# Editing an antibody against a VOC domain-containing protein

The target was a VOC domain-containing protein: MNIARLDHLVLTVTDIQRSCDFYERVLGFGITSFEENRKALTFGNQKINLHEAGKEFEPKAKAPIPGSADLCFIAKEPLDDVVTHLRNLAIPIEEGPVVCTGATSSILSVYIRDPDENLIEISNEIKK

The starting antibody Fv, with its heavy (H:) and light (L:) chains each numbered sequentially: VH: QITLKESGPTLVKPTQTLTLTCTVSGFSLTRYSIHWIRQPPGKALEWLGVILLRTPNVYNAAFMSRLTITKDNSKNQVVLTMNNMDPVDTATYYCARLNKRLLALAYWGQGTLVTVSS VL: DIQMTQSPSSLSASVGDRVTITCKASQDILSFLAWYQQKPGKAPKLLIYDGSYRVTGVPDRFSGSGYGTDFTFTISSLQPEDIATYFCQQNFTGARTFGQGTKLEIK

Folding the sequences together gives this model.
Amino acid sequence: MNIARLDHLVLTVTDIQRSCDFYERVLGFGITSFEENRKALTFGNQKINLHEAGKEFEPKAKAPIPGSADLCFIAKEPLDDVVTHLRNLAIPIEEGPVVCTGATSSILSVYIRDPDENLIEISNEIKK
Amino acid sequence: QITLKESGPTLVKPTQTLTLTCTVSGFSLTRYSIHWIRQPPGKALEWLGVILLRTPNVYNAAFMSRLTITKDNSKNQVVLTMNNMDPVDTATYYCARLNKRLLALAYWGQGTLVTVSS
Amino acid sequence: DIQMTQSPSSLSASVGDRVTITCKASQDILSFLAWYQQKPGKAPKLLIYDGSYRVTGVPDRFSGSGYGTDFTFTISSLQPEDIATYFCQQNFTGARTFGQGTKLEIK
């Protein structure tokens, strides 16, 4: 077995439009509609499909609970520009800057919360 | 209202272990990291370490071999333990918290003076 | 650990003078630098964050500038109540180190 990539994941949220507004405004994600009533967040070569809590599409996760996710995104901007952007949007930074372990390298991260209190890590890769 | 208060012994003998407690109120230790800083009388501030939320603690390299920071979220307490105390470790010890928007230490305890002598 | 070199170590000036204090980092810290004021017997008070932003309620005579490794703190017109020791601190990575401090006195 040789898996190439994670194609997408599903995030269950309390309010679809509130989450779309957050991710678009705060992280610059694209918003796409598909299959009439479905929404996805898009960024780079990735997407995150959204389900509304209590109205999830079947088949679904065993416990599709808002606020259950920890997600890490690599930003193209330098981290102090990220911090300035978050400050301008009045988004508190829960932790960071701190060095963490990324998938391919060490990363320099700040942590924020989304509308459902999911943990969102925004990072720059540290090159060696 | 956000408060931090340091407590523990004011006198410690050389070679003994110092244990200081920072008791916090007005916020949760599950949401905020706590820093420890000390200041020898008439000297510069020395950053000691921080207990982080998600990542391993960070310590000042000069102290890391004898310094441990732990916490009890349910008791609102952060504990500094420093082994093998020496008279040069005489200082006022502070705990402090960042403001999440400023990313700087906006909230400080009043400090506690610890004297190390025979 | 990142070294923060602050200068001068002490400074004497007259009321109304422009006061300048510098802080140099041993490596690039972007804009992650704070300035604190400490009066005798008190905990430090945050004045400037992110290199140049004043905390709400801090008088306009206090300012900060710089980026990368070289940072400057300025009091545009020294007042008697500004007698204190001033510290810089980096909050970029690792140990959040302080500068050695600058003791400011009135002539």

Every structure here, and every verdict on binding, came from a computed prediction and not from a measurement.

1. The edit H:p.Tyr32Asn was expected to help, and the variant replaced the start as the reference, the running best on which each step was built and judged. Neither residue at this CDR-H1 position made steady contact with the target. Nearby, H:Arg31 settled against target Glu94, while H:Ser33 lost its hydrogen bond to target Glu95 and H:Lys100 its salt bridge to Glu94. These shifts did not readily explain the gain.

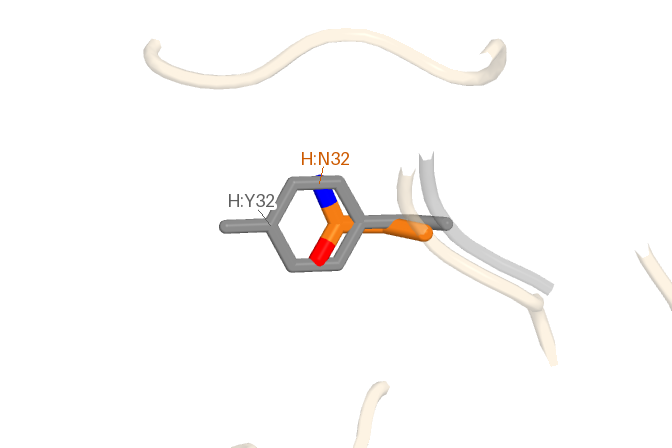
H:p.Tyr32Asn, with the old side chain gray and the new one orange; target residues, blue in close-ups, were too distant to draw here. These views use one predicted model apiece and draw its polar contacts as dashes; the text goes by what most predictions agree on, which may be fewer bonds.

2. In the framework, L:p.Tyr49Arg was expected to hurt badly. Tyrosine had rested against target Arg87. Arginine did too, but brought positive charge next to positive charge, and L:Asp50 lost its packing against the same residue. Repulsion and the missing aromatic ring probably both mattered.

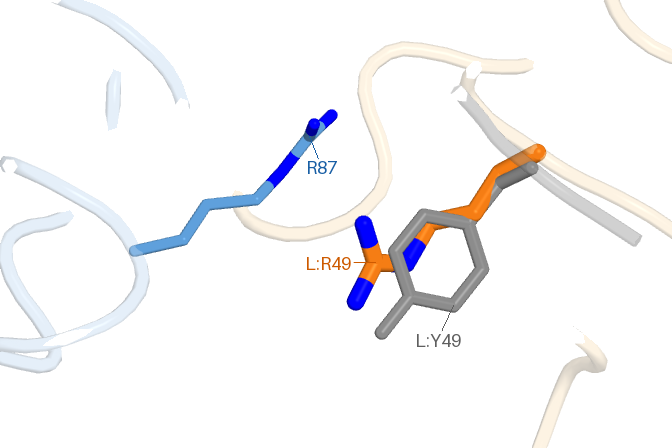
L:p.Tyr49Arg beside target Arg87.

3. Together, H:p.Arg31Glu and H:p.Arg101Trp were expected to hurt, and neither was kept. In CDR-H1, glutamate gave up the salt bridges to target Glu94 and Glu117. In CDR-H3, tryptophan extended the contact with target Ala90 to Ile91 and Pro92, but neighboring H:Lys100 lost its backbone hydrogen bond to target Ile93. Putting an acid beside acids was a plausible cost, though this step could not separate the edits.

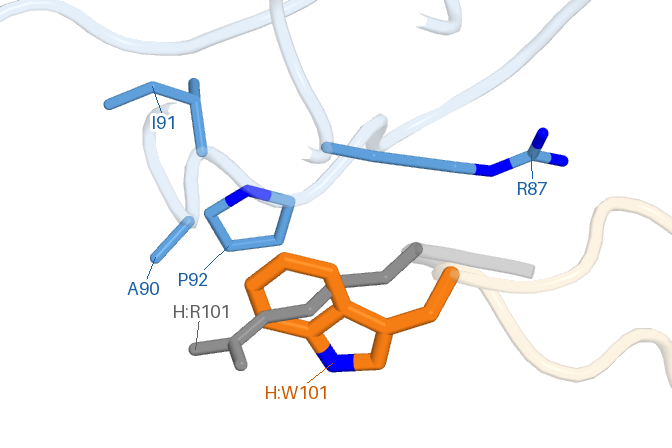
H:p.Arg101Trp with target Arg87, Ala90, Ile91 and Pro92.

4. H:p.Lys100Leu, in CDR-H3, was expected to hurt. Leucine preserved the packing along target Pro92, Ile93 and Glu94 and the backbone hydrogen bond with Ile93. Elsewhere, H:Arg54 moved its salt bridge from target Asp70 to Glu94 and lost its backbone hydrogen bond to Glu95. A wholly nonpolar side chain may have been a poor neighbor for the charged Glu94.

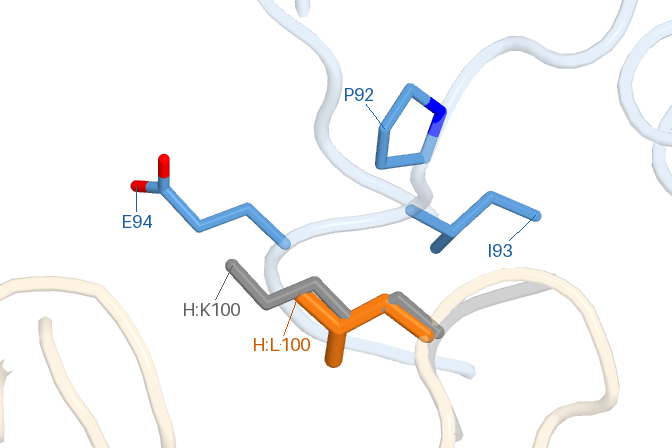
H:p.Lys100Leu alongside target Pro92, Ile93 and Glu94.

5. Pairing H:p.Leu103Phe with L:p.Asp50Gln was expected to hurt severely. The CDR-H3 phenylalanine kept leucine's contacts with target Val83 and Ile93 and also reached Gly96 and Pro97. In CDR-L2, glutamine offered target Arg87 only a hydrogen bond, where aspartate had supplied packing and a salt bridge. H:Arg31 also let go of target Glu94. Lost charge pairing, crowding by the ring, or both could have been responsible.

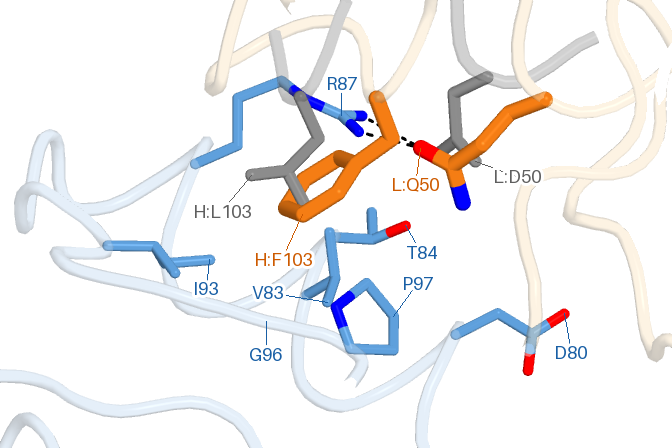
H:p.Leu103Phe and L:p.Asp50Gln among target residues including Val83, Arg87, Ile93 and Pro97.

6. L:p.Phe32Tyr was expected to hurt a great deal. This CDR-L1 phenylalanine had lain against target Asp80, Val83 and Pro97, whereas the variant could not be placed reliably on the target. Tyrosine adds only a hydroxyl, but that group needs room and a hydrogen-bond partner, which this largely nonpolar spot may have lacked.

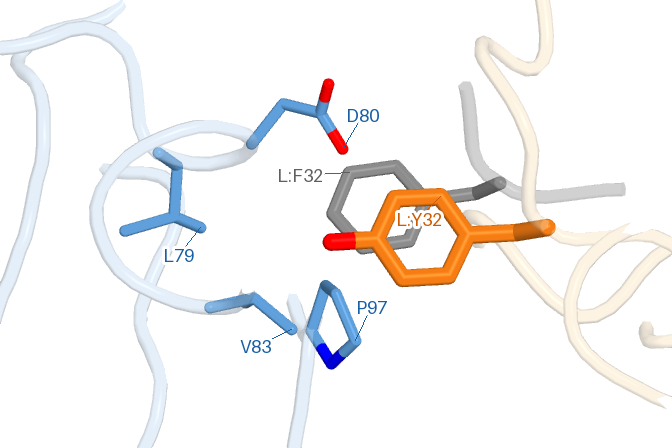
L:p.Phe32Tyr with target Leu79, Asp80, Val83 and Pro97.

7. The framework edit L:p.Tyr49Asp was expected to hurt sharply. Aspartate exchanged the ring's packing on target Arg87 for a salt bridge. Despite some new contacts elsewhere, H:Lys100 and H:Leu103 both stopped packing against target Ile93. Since either charge fared poorly here, a flat aromatic face seemed to suit Arg87 better than a charged partner did.

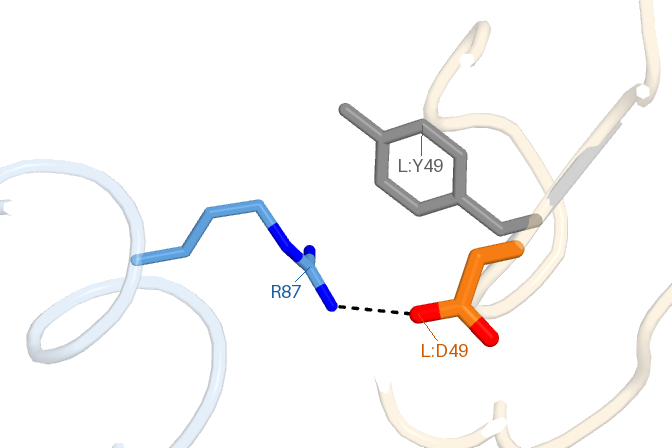
L:p.Tyr49Asp beside target Arg87.

8. L:p.Leu30Arg was expected to make little difference, so the reference stood. In CDR-L1, arginine kept leucine's contact with target Asp80 and added a salt bridge to it, while L:Ser31 lost its hydrogen bond to that same acid. One polar interaction had apparently been traded for another.

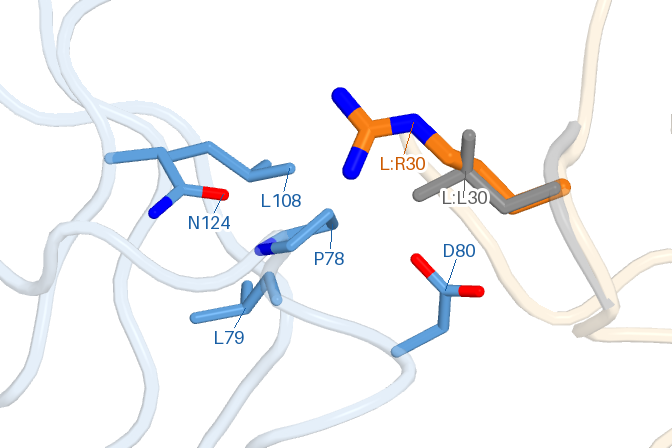
L:p.Leu30Arg near target residues including Leu79, Asp80 and Leu108.

9. The combination of H:p.Leu52Pro and L:p.Phe92Leu was expected to hurt. The CDR-H2 leucine had covered target Glu95 and Val98, but proline merely grazed Glu95. Likewise, the CDR-L3 phenylalanine had leaned on target Leu108, while its replacement only brushed Leu108 and Pro97. H:Thr55 picked up contact with Val98, yet both edits thinned the packing, and neither could be blamed alone.

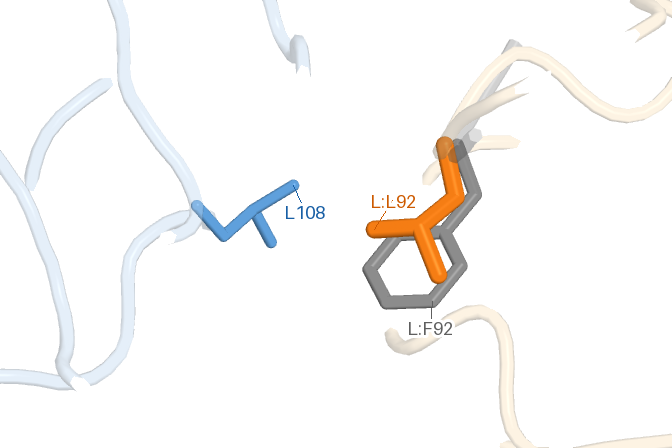
L:p.Phe92Leu next to target Leu108.

10. In CDR-H2, H:p.Arg54Asp was expected to hurt greatly. Arginine had formed a salt bridge with target Asp70, made a backbone hydrogen bond to Glu95 and lain against Tyr111 and Leu119. No trustworthy arrangement emerged for the variant. A short acid would probably have been repelled by the target's nearby acids and struggled to reach the nonpolar surface.

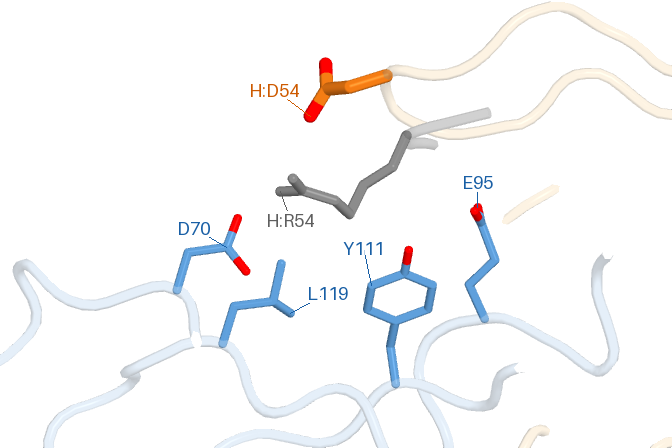
H:p.Arg54Asp, laid onto the earlier design's pose, with target Asp70, Glu95, Tyr111 and Leu119.

11. H:p.Arg31Tyr was expected to hurt. Tyrosine only skimmed target Glu94 and Arg113, and the salt bridges to Glu94 and Glu117 disappeared. Those bridges seemed to be worth more than relief from the like charge of Arg113, a reading also consistent with step 3.

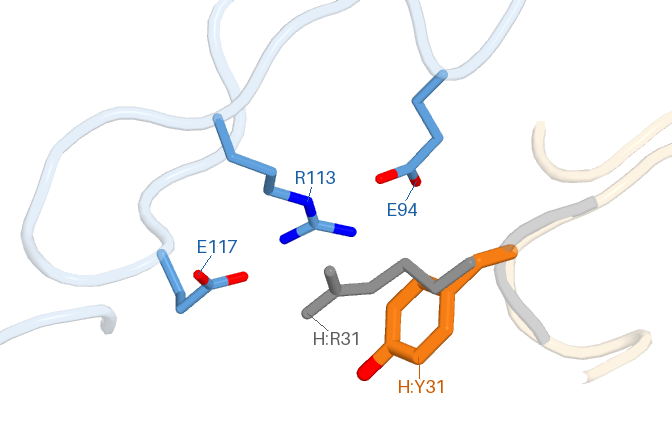
H:p.Arg31Tyr with target Glu94, Arg113 and Glu117.

12. With L:p.Tyr49Trp, the change was expected to hurt. Tryptophan lay against target Arg87 as tyrosine had, so the contacts did not explain the loss. The penalty was smaller than for arginine or aspartate, suggesting that a ring mattered and that tyrosine's fitted best.

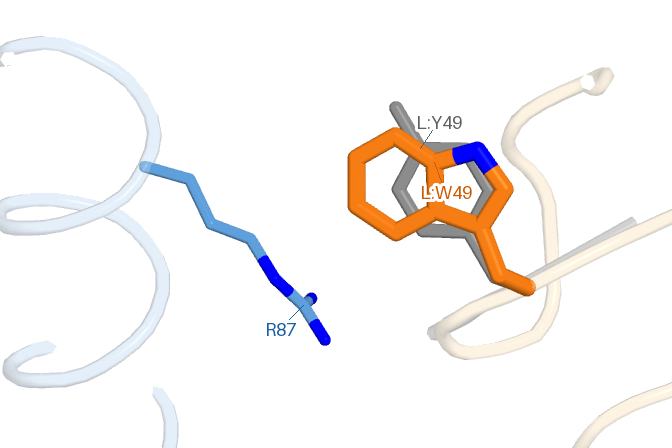
L:p.Tyr49Trp beside target Arg87.

13. H:p.Lys100Phe was expected to hurt heavily. Lysine had run along target Pro92, Ile93 and Glu94, but the variant's placement was too uncertain to assign contacts. Read with step 4, this suggested that a hydrophobic residue was unwelcome here, and a rigid, bulky one more so.

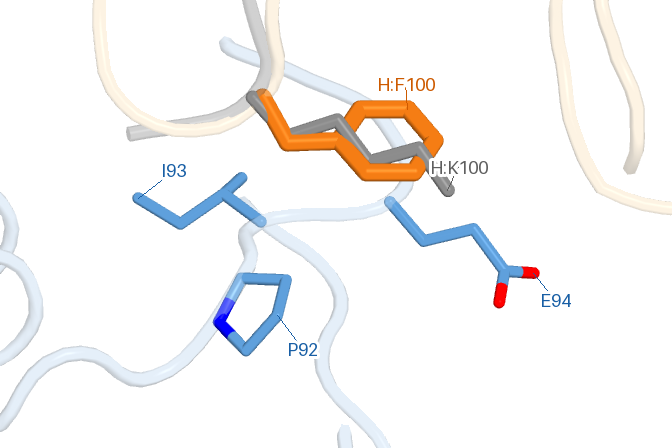
H:p.Lys100Phe alongside target Pro92, Ile93 and Glu94.

14. H:p.Arg54His was expected to help, and it joined H:Asn32 in the reference. Histidine gave up the salt bridge to target Asp70 but retained the backbone hydrogen bond to Glu95 and the contacts with Tyr111 and Leu119. It also hydrogen-bonded to target Glu94 and packed against Glu95, which H:Leu53 ceased to do. A compact polar ring seemed to serve this mixed acidic and nonpolar patch better than a long cation.

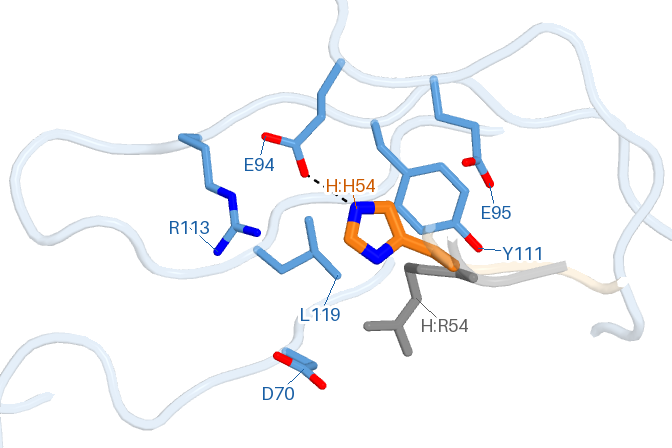
H:p.Arg54His among target residues including Asp70, Glu94, Glu95, Tyr111 and Leu119.

15. Against that reference, H:p.Lys100Gln was expected to help and was carried forward. Glutamine held on to target Pro92 and Ile93, including the backbone hydrogen bond, and no longer packed against Glu94. No new contact accounted for the gain. Comparison with leucine and phenylalanine suggested a preference for a flexible chain with a polar tip, with no need for charge.

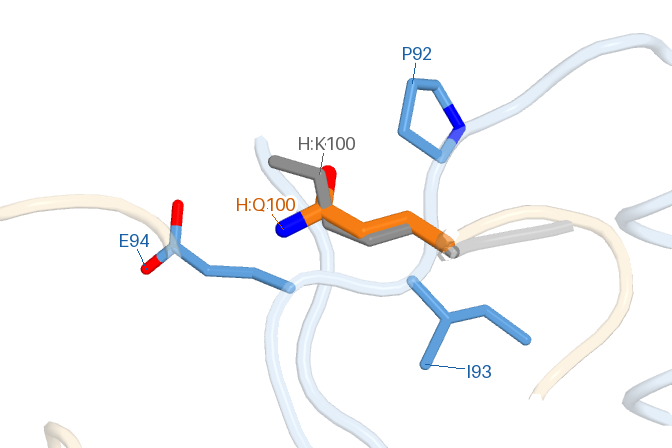
H:p.Lys100Gln alongside target Pro92, Ile93 and Glu94.

16. In CDR-L3, L:p.Asn91Tyr was expected neither to help nor to hurt, leaving the reference unchanged. Both side chains made only glancing contact with target Pro97, which may explain the indifference. H:Thr55 gained packing against target Tyr111 without evident benefit.

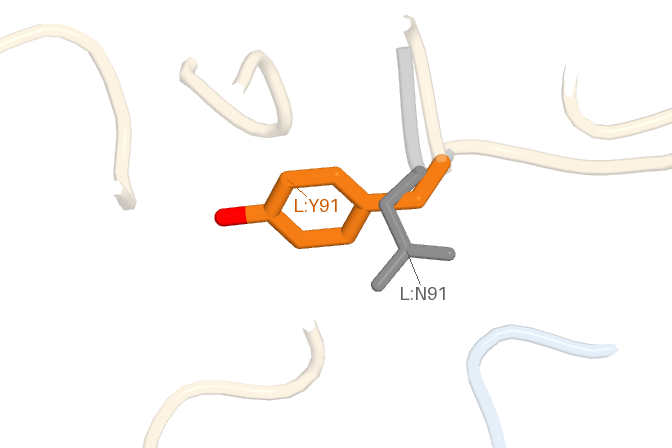
L:p.Asn91Tyr, with no target residue near enough to draw.

17. Made together, H:p.Arg101Leu and L:p.Asn91Tyr were expected to help, and both entered the reference. Arginine had made a backbone hydrogen bond to target Arg87 and touched Ala90. Leucine lost that bond but nestled against Arg87, Ala90 and Ile91, while L:Asp50 lost its packing on Arg87 and kept the salt bridge. L:Tyr91 still scarcely reached target Pro97. Because the tyrosine alone had been neutral, leucine's nonpolar packing was the likelier source of the gain, although a joint effect remained possible.

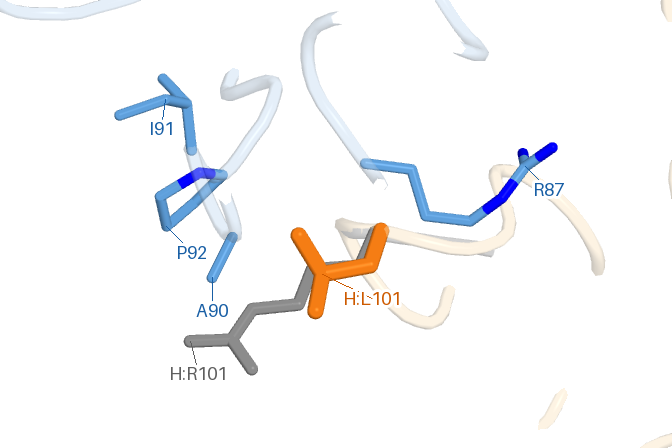
H:p.Arg101Leu with target Arg87, Ala90, Ile91 and Pro92.

The best design overall carried H:p.Tyr32Asn, H:p.Arg54His, H:p.Lys100Gln, H:p.Arg101Leu and L:p.Asn91Tyr. It was predicted to bind far better than the start, and its interface was modelled with confidence.

Its sequence was: VH: QITLKESGPTLVKPTQTLTLTCTVSGFSLTRNSIHWIRQPPGKALEWLGVILLHTPNVYNAAFMSRLTITKDNSKNQVVLTMNNMDPVDTATYYCARLNQLLLALAYWGQGTLVTVSS VL: DIQMTQSPSSLSASVGDRVTITCKASQDILSFLAWYQQKPGKAPKLLIYDGSYRVTGVPDRFSGSGYGTDFTFTISSLQPEDIATYFCQQYFTGARTFGQGTKLEIK

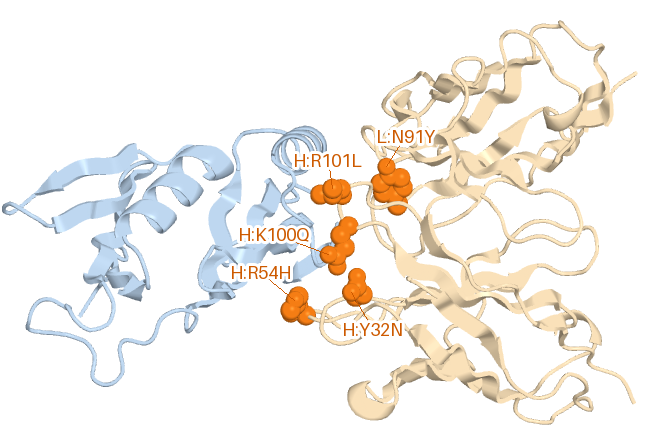
The whole final complex, with the target pale blue, the binder pale orange and the side chains that differ from the start as orange spheres.

Around the target's acidic Glu94, Glu95 and Glu117, the predictions favored hydrogen-bond donors: H:Arg31 for salt bridges, and H:His54 for a hydrogen bond combined with packing on target Tyr111 and Leu119. Along target Ala90 to Ile93, they favored the flexible, polar H:Gln100, paired backbone to backbone with Ile93, next to the aliphatic H:Leu101. Target Arg87 was best served by a ring from L:Tyr49, with L:Asp50 supplying the opposite charge, and the patch around target Val83 and Pro97 by the plain ring of L:Phe32. Keeping L:Asp50 and the nonpolar H:Leu52, H:Leu103 and L:Phe92 was also favored, though these were changed only in pairs.

The predictions disfavored an acid at H:54, loss of the arginine at H:31, hydrophobic residues at H:100, either charge or a larger ring at L:49, and a hydroxyl on the ring at L:32. They also gave no automatic reward for a new salt bridge, whose value seemed to depend on the contacts it displaced.